Client: The target is bacterial Endonuclease III: MQAQIVNKIFEIFSKNNPNPKTELIYKNDFTLLVAVILSAQATDISVNLATKSLFATYDTPEKILELGEEGLKKYIKSIGLFNSKAKNIIALCKILISNYQASVPNDFKALIKLPGVGRKTANVVLNCLFGMPTMAVDTHVFRVANRIGLAKGDTPEIVENELLQIIDTKWLTHAHHWLILHGRYICKARKPDCDICPIKEYCDYYFNLK

The starting minibinder is: EQERFIRRAKRARREARRRLRAAGLKEEEAFLDDDDIDLNNADAEDREQYFQIIEAFLDEVLGR

Computed backbone of the complex, before any changes:
């Protein structure tokens, strides 16, 4: 896709939503990291329901350790894979206290070494907390990028790398959130709402429907 | 128990990929490739939930 067309797409996203944000609820750097870990193969709605009460009291690594693994499980029981996630979060809190002064590290390599933190979680955290121009690729971003023709790839990592090359750096801080919100609310998997899509005139998928 | 679960999980993911591809929804396979999830640490309750998560995802994207 030509760079001029890519810029027109992101101009439209920017005009419609100048400051896109995660729909996960959080209080600080640590609670965002925990919320993103909990969100793996889960919905933001289910995570927000569980963390509303958890984060009211237990919003630091030290407080989570005081709560303990069994206490944490009681708060997150409604979230899929909650036993593994609880184990990972307890272990993660110990590492943050021991190695990072109870703070979330601003470093991709440090983040992916934490229990329960893979490439997607690290990229989300770096973008949301530190404004880094990362591109986390979940199923929404993956679908949208391939359908529009912004990036064509068989894996999230290929799509991530292609999006980082084609999207002008001035858009990258927000691009993840524009793409994920577009995929969540407009360009849905089963029934994309192309009739209301503001970028349909630039979309390969829509063009091939005609 | 755990080894049987891992084998079942791999089969379930392969079947999910086949169904997505047959429906022209190959892009949705990204859900199945989540490196934030370590199934080797799953206990009995997590193991049951994992299959429910896959089926709920497929129901959403393929339609019931």
């Amino acid at each position: 896709m030509q760079a001029q067309i890519v810029n027109k797409i992101f101009e439209i996203f920017s005009k419609n939503n100048p400051n896109p944000k995660t729909e996960l609820i959080y209080k600080n750097d640590f609670t965002l990291l925990v919320a993103v870990i909990l969100s793996a193969q889960a919905t933001d709605i289910s995570v927000n329901l569980a963390t509303k009460s958890l984060f009211a009291t237990y919003d630091t690594p030290e407080k989570i350790l005081e709560l303990g693994e069994e206490g944490l499980k009681k708060y997150i029981k409604s979230i899929g894979l909650f036993n593994s996630k609880a184990k990972n979060i307890i272990a993660l809190c110990k590492i943050l206290i021991s190695n990072y002064q109870a703070s979330v590290p601003n470093d991709f390599k440090a983040l992916i070494k934490l229990p329960g933190v893979g490439r997607k979680t690290a990229n989300v955290v770096l973008n949301c907390l530190f404004g880094m121009p990362t591109m986390a690729v979940d199923t929404h971003v993956f679908r949208v990028a391939n359908r529009i023709g912004l990036a064509k790839g068989d894996t999230p990592e290929i799509v991530e790398n292609e999006l980082l090359q084609i999207i002008d750096t001035k858009w990258l801080t927000h691009a993840h959130h524009w793409l994920i919100l577009h995929g969540r609310y407009i360009c849905k998997a089963r029934k994309p709402d192309c009739d209301i899509c503001p970028i349909k005139e630039y979309c390969d998928y829509y063009f091939n429907l005609k | 128990e755990q080894e049987r679960f891992i084998r079942r999980a791999k089969r379930a993911r392969r079947e999910a990929r086949r169904r997505l591809r047959a429906a022209g929804l190959k892009e949705e396979e990204a859900f199945l490739d989540d490196d934030d999830i370590d199934l080797n640490n799953a206990d009995a309750e997590d193991r049951e939930q994992y299959f429910q998560i896959i089926e709920a995802f497929l129901d959403e994207v393929l339609g019931r």

Consultant: Every structure and binding outcome here comes from computation, and none from measurement.

Client: The binder's Phe31, in helix 2, rests against the target's Gln41 and makes a backbone hydrogen bond with it. Can F31P be regarded as beneficial?

Consultant: No, it is predicted to be detrimental. The variant has no reliable placement on the target. Proline removes the aromatic ring and tends to distort a helix, and either could disturb the fit against Gln41.

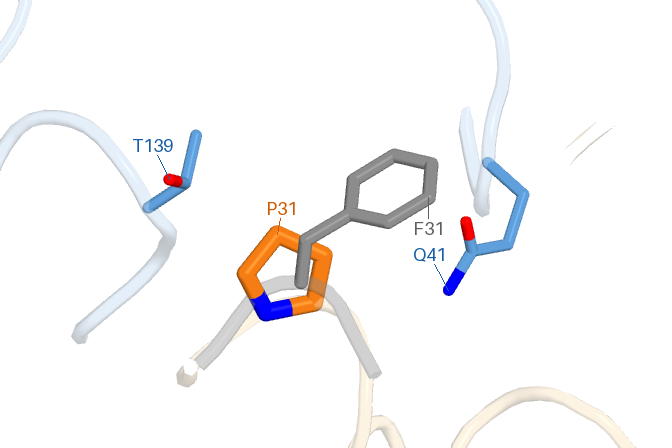
F31P beside the target's Gln41 and Thr139, with the old side chain gray, the new one orange and target residues blue. Throughout, dashed lines are the polar contacts of just the one model drawn; the description keeps to bonds found in a majority of the models.

Client: The binder's loop residue Asp36 hydrogen-bonds to the target's Gly118 backbone and to Thr121, which it also lies against. Does D36N undermine the working design?

Consultant: Yes, the prediction is that it does, and the binding arrangement becomes uncertain. Asparagine is nearly the same size, but it is neutral and trades an accepting oxygen for a donor group. This site probably wants a charged hydrogen-bond acceptor.

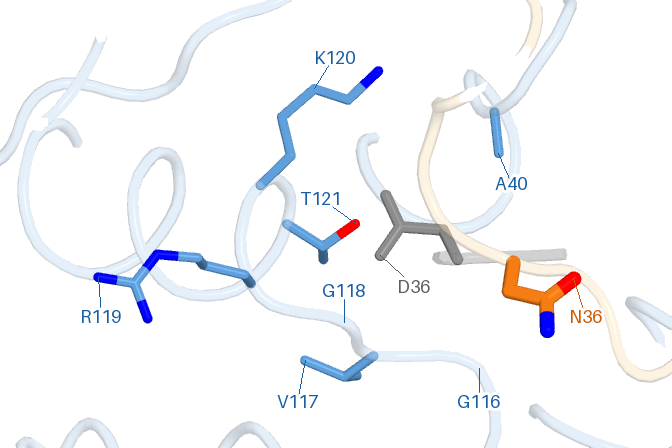
D36N near the target's Ala40 and the stretch from Gly116 to Thr121.

Client: Back at the binder's Phe31, which sits against the target's Gln41, does F31I help or hurt?

Consultant: It is expected to hurt, and no trustworthy complex emerges. Isoleucine is hydrophobic and keeps an ordinary backbone, so those properties seem insufficient. The shape of the flat ring may matter.

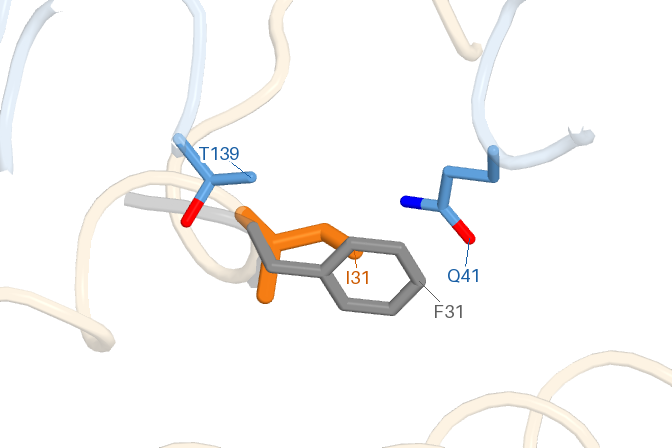
F31I with the target's Gln41 and Thr139.

Client: The binder's Asp46, in helix 3, touches the target's Leu81 and Asn83 and hydrogen-bonds to the backbones and side chains of Asn83 and Ser84. What's the binding outcome of D46L?

Consultant: A predicted reduction, with the binder's position left in doubt. Leucine's side chain cannot form hydrogen bonds, so it would probably leave those target groups without a partner.

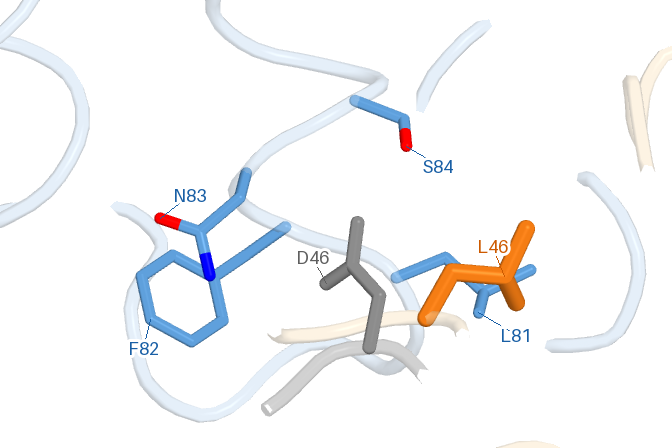
D46L laid onto the earlier design's pose, near the target's Leu81, Asn83 and Ser84.

Client: The binder's Glu27, in helix 2, lies against the target's Phe142, Arg143 and Asn146. Is E27N beneficial for engaging the target?

Consultant: No, it is computed to be inconsequential, so Glu27 stays. Asn27 still meets Phe142 and Arg143 but not Asn146, and the binder's Asp43 loses a hydrogen bond to the target's Asn83. A shorter, neutral side chain seems acceptable here.

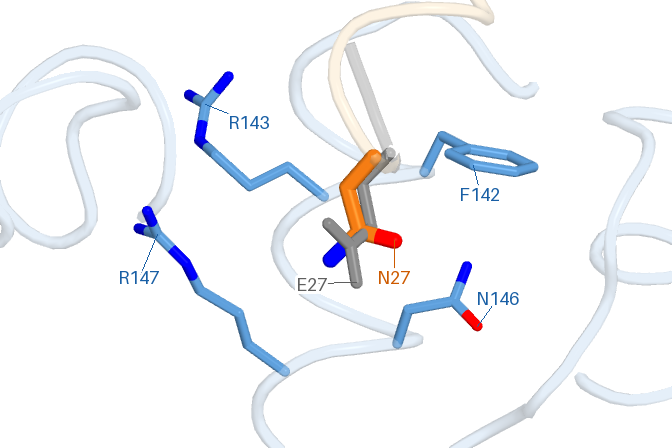
E27N among the target's Phe142, Arg143, Asn146 and Arg147.

Client: Does F31Y undermine what the binder's Phe31 does against the target's Gln41?

Consultant: Yes, predicted binding suffers, and the docking is unreliable. Tyrosine keeps the ring and adds only a hydroxyl. Taken with proline and isoleucine, this suggests a site that is particular about both shape and polarity.

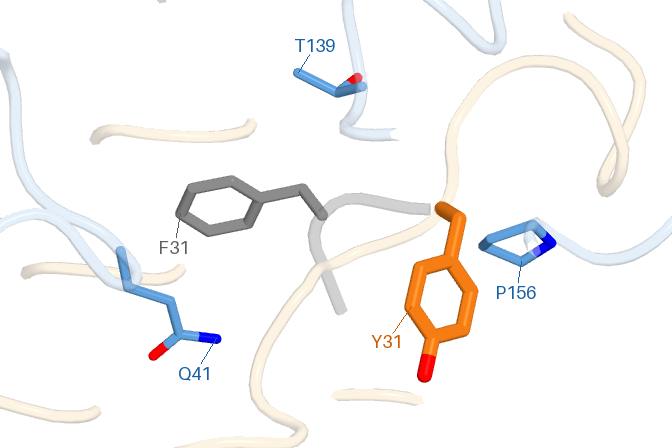
F31Y laid onto the earlier design's pose, with the target's Gln41, Thr139 and Pro156.

Client: The binder's loop residue Ile37 nestles against the target's Ala40, Gln41 and Leu81. Does I37S help or hurt?

Consultant: It hurts in the prediction, which yields no dependable binding mode. Small, polar serine probably cannot cover the largely nonpolar patch that isoleucine fills.

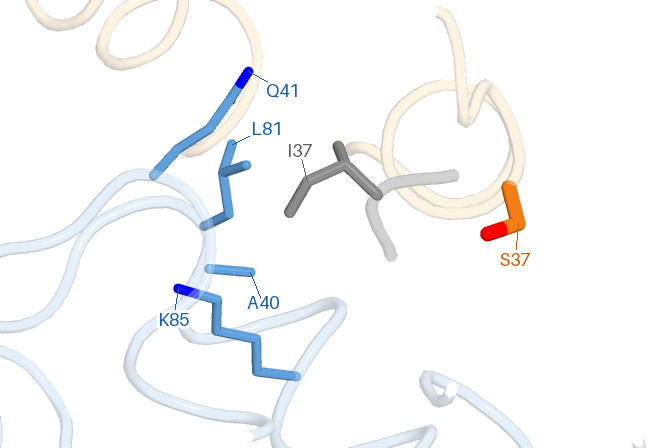
I37S laid onto the earlier design's pose, near the target's Ala40, Gln41 and Leu81.

Client: The binder's Leu25, in helix 2, only grazes the target's Arg147 and Ala189. What's the outcome of L25N?

Consultant: A reduction in expected binding, without a clear placement. Such faint contacts don't explain it. Leucine may support the binder's own fold, and asparagine is less suited to a helix.

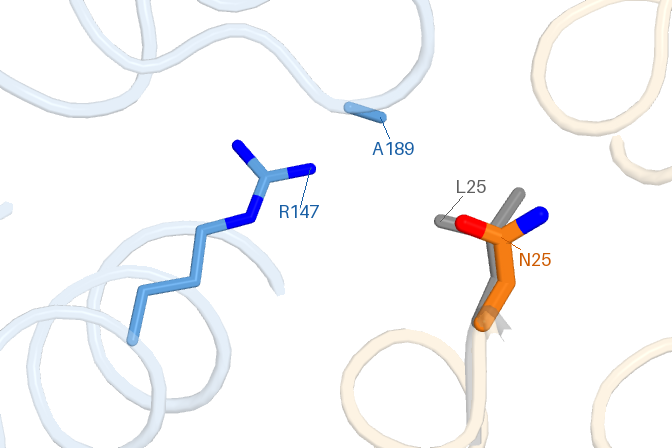
L25N with the target's Arg147 and Ala189.

Client: The binder's loop residue Asp34 forms a salt bridge with the target's Lys120. Can D34Y be regarded as beneficial?

Consultant: No, it is modelled as detrimental, and how the variant would sit is unresolved. Tyrosine is bulky and uncharged, so the likely cost is the lost pairing with lysine. The starting sequence remains the working design.

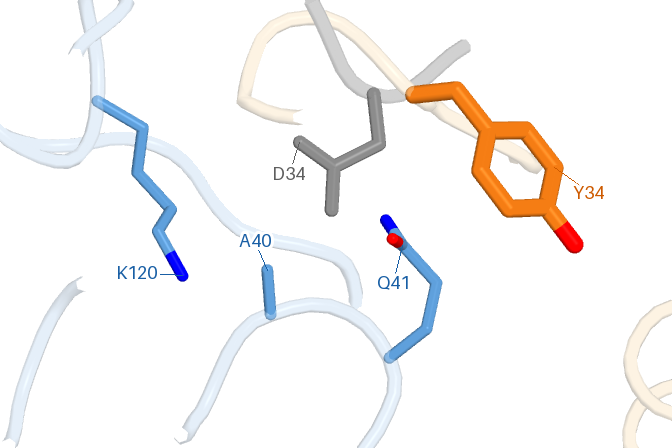
D34Y near the target's Ala40, Gln41 and Lys120.

Client: Does E27D undermine what the binder's Glu27 does against the target's Phe142, Arg143 and Asn146?

Consultant: No, it is predicted to build on it, and this variant becomes the working design. Asp27 touches Phe142 and Arg143, just as asparagine does, so the contacts don't explain the gain. Perhaps a short side chain and a negative charge together suit a surface bearing arginines, since glutamate and asparagine each offer only one of those traits.

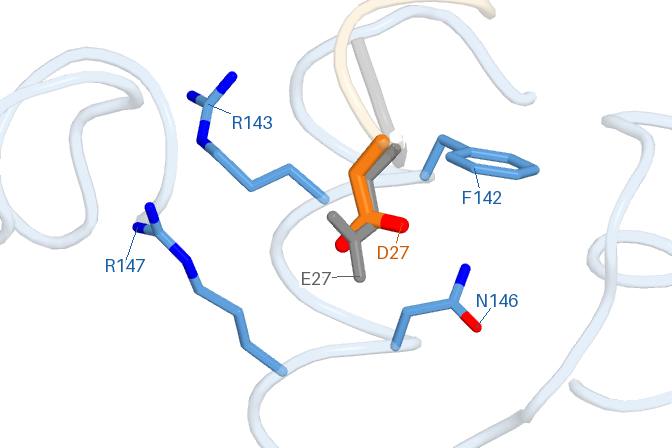
E27D among the target's Phe142, Arg143, Asn146 and Arg147.

Client: In this working design, the binder's Glu45, in helix 3, leans on the target's Phe82 and hydrogen-bonds to Asn83. Does E45L help or hurt?

Consultant: It hurts badly, by the prediction. Leu45 touches Asn83, but the hydrogen bond and the Phe82 contact are gone. A polar or charged side chain appears to suit this spot, despite the aromatic neighbour.

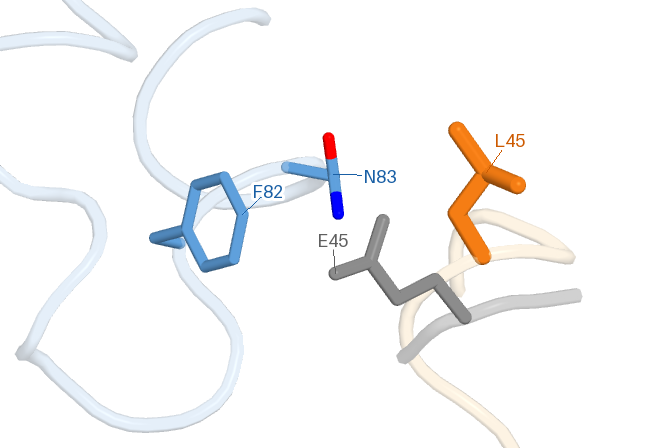
E45L beside the target's Phe82 and Asn83.

Client: The binder's loop residue Ala42 has no consistent contact with the target. What's the binding outcome of A42L?

Consultant: A predicted improvement, so Leu42 joins Asp27 in the working design. It reaches the target's Leu81, and covering more of that hydrophobic side chain probably accounts for the gain. Elsewhere, the binder's Asp33 now meets the target's Pro156, while the binder's Glu45 leaves Phe82, which suggests that contact is dispensable.

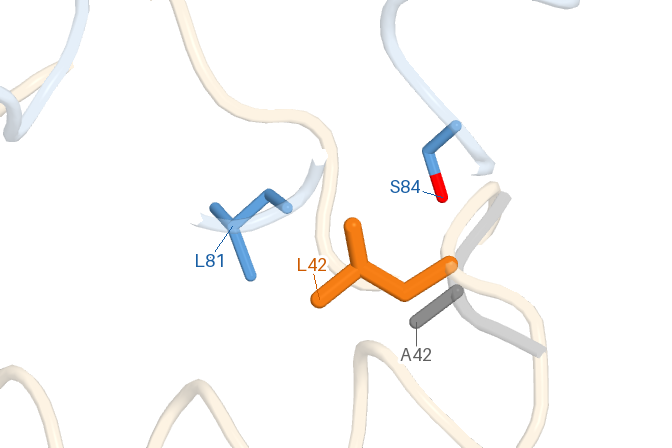
A42L with the target's Leu81 and Ser84.

Client: The binder's Ile53, in helix 3, sits against the target's Gly80 and Leu81. Is I53H beneficial?

Consultant: No, it is computed to be strongly detrimental. His53 touches the same residues, so the partners alone don't explain the drop. A polar ring is probably a poorer match for Leu81 than an aliphatic side chain.

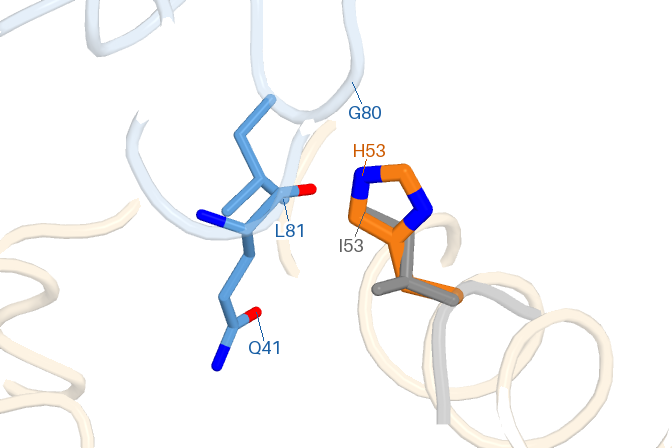
I53H near the target's Gln41, Gly80 and Leu81.

Client: The binder's Glu29, in helix 2, makes no lasting contact with the target. Does E29R undermine the working design?

Consultant: No, it is expected to build on it, and Arg29 is carried forward. It lies against the target's Phe142 and Asp154, forming a salt bridge with Asp154 and a hydrogen bond to its backbone. A long, positive side chain plausibly complements an acid that glutamate would repel. The gain comes even though the binder's Asp27 and Asp34 lose touch with the target's Arg143 and Gln41, respectively.

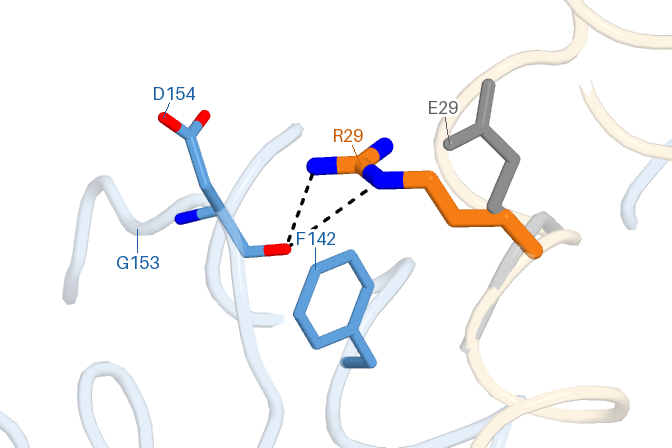
E29R with the target's Phe142, Gly153 and Asp154.

Client: The binder's loop residue Asp43 now touches the target's Asn83 and Ser84, with a backbone hydrogen bond to Ser84 and a salt bridge to Lys87. Does D43Q help or hurt?

Consultant: Neither, as predicted, so Asp43 stays. Gln43 keeps the Asn83 and Ser84 contacts, including the backbone bond, and touches Lys87 without a salt bridge. The binder's Glu45 also comes against Asn83. The charge at position 43 seems to add little.

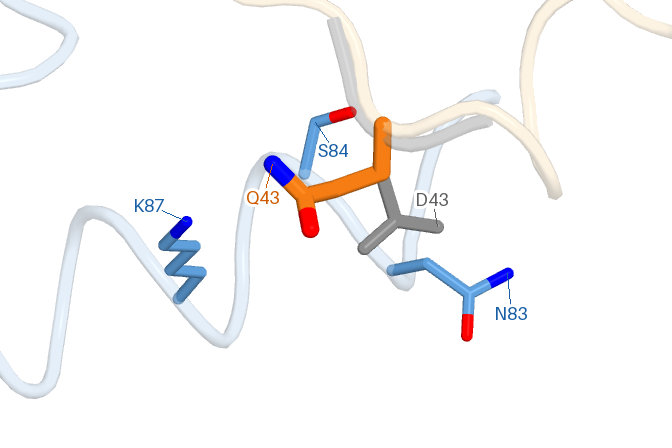
D43Q beside the target's Asn83, Ser84 and Lys87.

Client: The binder's Asp46 still touches the target's Leu81 and hydrogen-bonds to Asn83 and Ser84. What's the outcome of D46V?

Consultant: A large predicted reduction, and no credible placement. Valine is smaller than leucine but equally unable to take over those bonds, which points to the lost carboxylate as the shared problem.

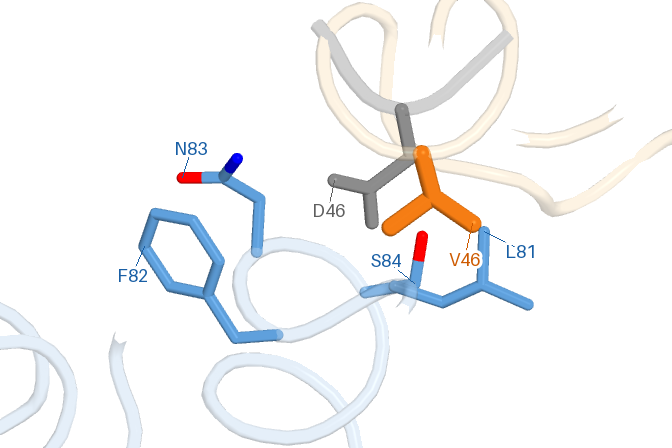
D46V laid onto the earlier design's pose, near the target's Leu81, Asn83 and Ser84.

Client: The binder's Glu28, in helix 2, forms a salt bridge with the target's Arg143 and touches Ala189. Can E28I be regarded as beneficial?

Consultant: No, it is predicted to be detrimental. Ile28 touches both residues and makes a backbone hydrogen bond to the target's Thr139, but the salt bridge is lost. The binder's Asp27 leaves the target's Phe142, meets Arg143 and forms a salt bridge with Arg147. Those additions apparently don't make up for having an acid at position 28.

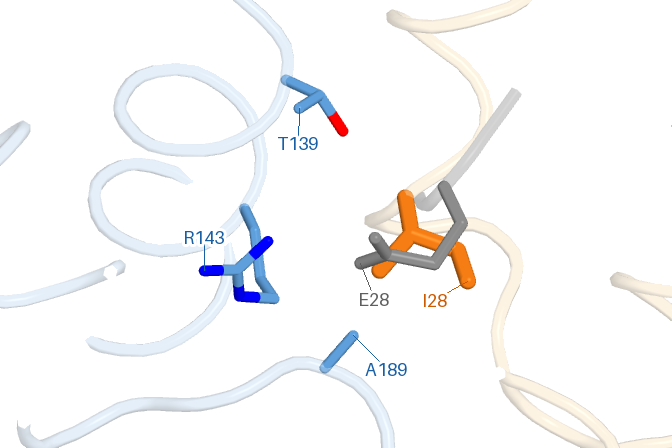
E28I among the target's Thr139, Arg143 and Ala189.

Client: The binder's Asp43 contacts the target's Asn83, Ser84 and Lys87. Does D43E undermine the working design?

Consultant: No, it keeps pace in the prediction, and Asp43 is retained. Glu43 preserves those contacts, including the Lys87 salt bridge and the backbone bond to Ser84, while the binder's Asp27 regains the target's Arg143. Aspartate, glutamine and glutamate all keep that backbone bond, which may be why they fare alike.

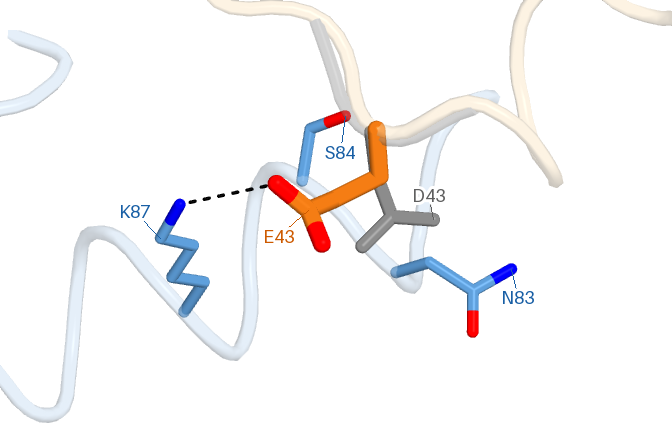
D43E beside the target's Asn83, Ser84 and Lys87.

Client: Which design comes out best overall?

Consultant: The one carrying E27D, A42L and E29R. It is predicted to bind far better than the start, with a confidently modelled interface. Its sequence is: EQERFIRRAKRARREARRRLRAAGLKDERAFLDDDDIDLNNLDAEDREQYFQIIEAFLDEVLGR

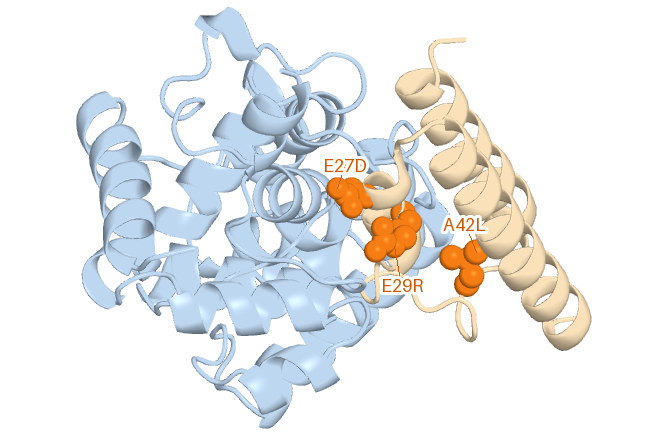
The whole final complex, with the target pale blue, the binder pale orange and the side chains that differ from the start as orange spheres.

Client: What does this target want from a binder?

Consultant: The predictions favor well-placed acids. The binder's Asp36 and Asp46 accept hydrogen bonds at the target's Gly118 and Thr121, and at Asn83 and Ser84. The binder's Glu28 and Asp34 pair with the target's Arg143 and Lys120. Aspartate is the best of the residues tried at binder position 27, beside the target's Phe142, while position 29 favors arginine, facing the target's Asp154.

They also favor aliphatic cover for the target's Leu81, supplied by the binder's Ile37, Leu42 and Ile53, and phenylalanine at binder position 31 against the target's Gln41. The binder's Leu25 and Glu45 are worth keeping although neither has a firm target contact in the final model. Position 43 accepts any of the polar side chains tried.

The predictions argue against hydrophobic replacements for the binder's acids at 28, 34, 45 and 46, and against polar residues at 25, 37 and 53. Even close substitutes, such as asparagine at 36 or tyrosine at 31, are expected to weaken binding.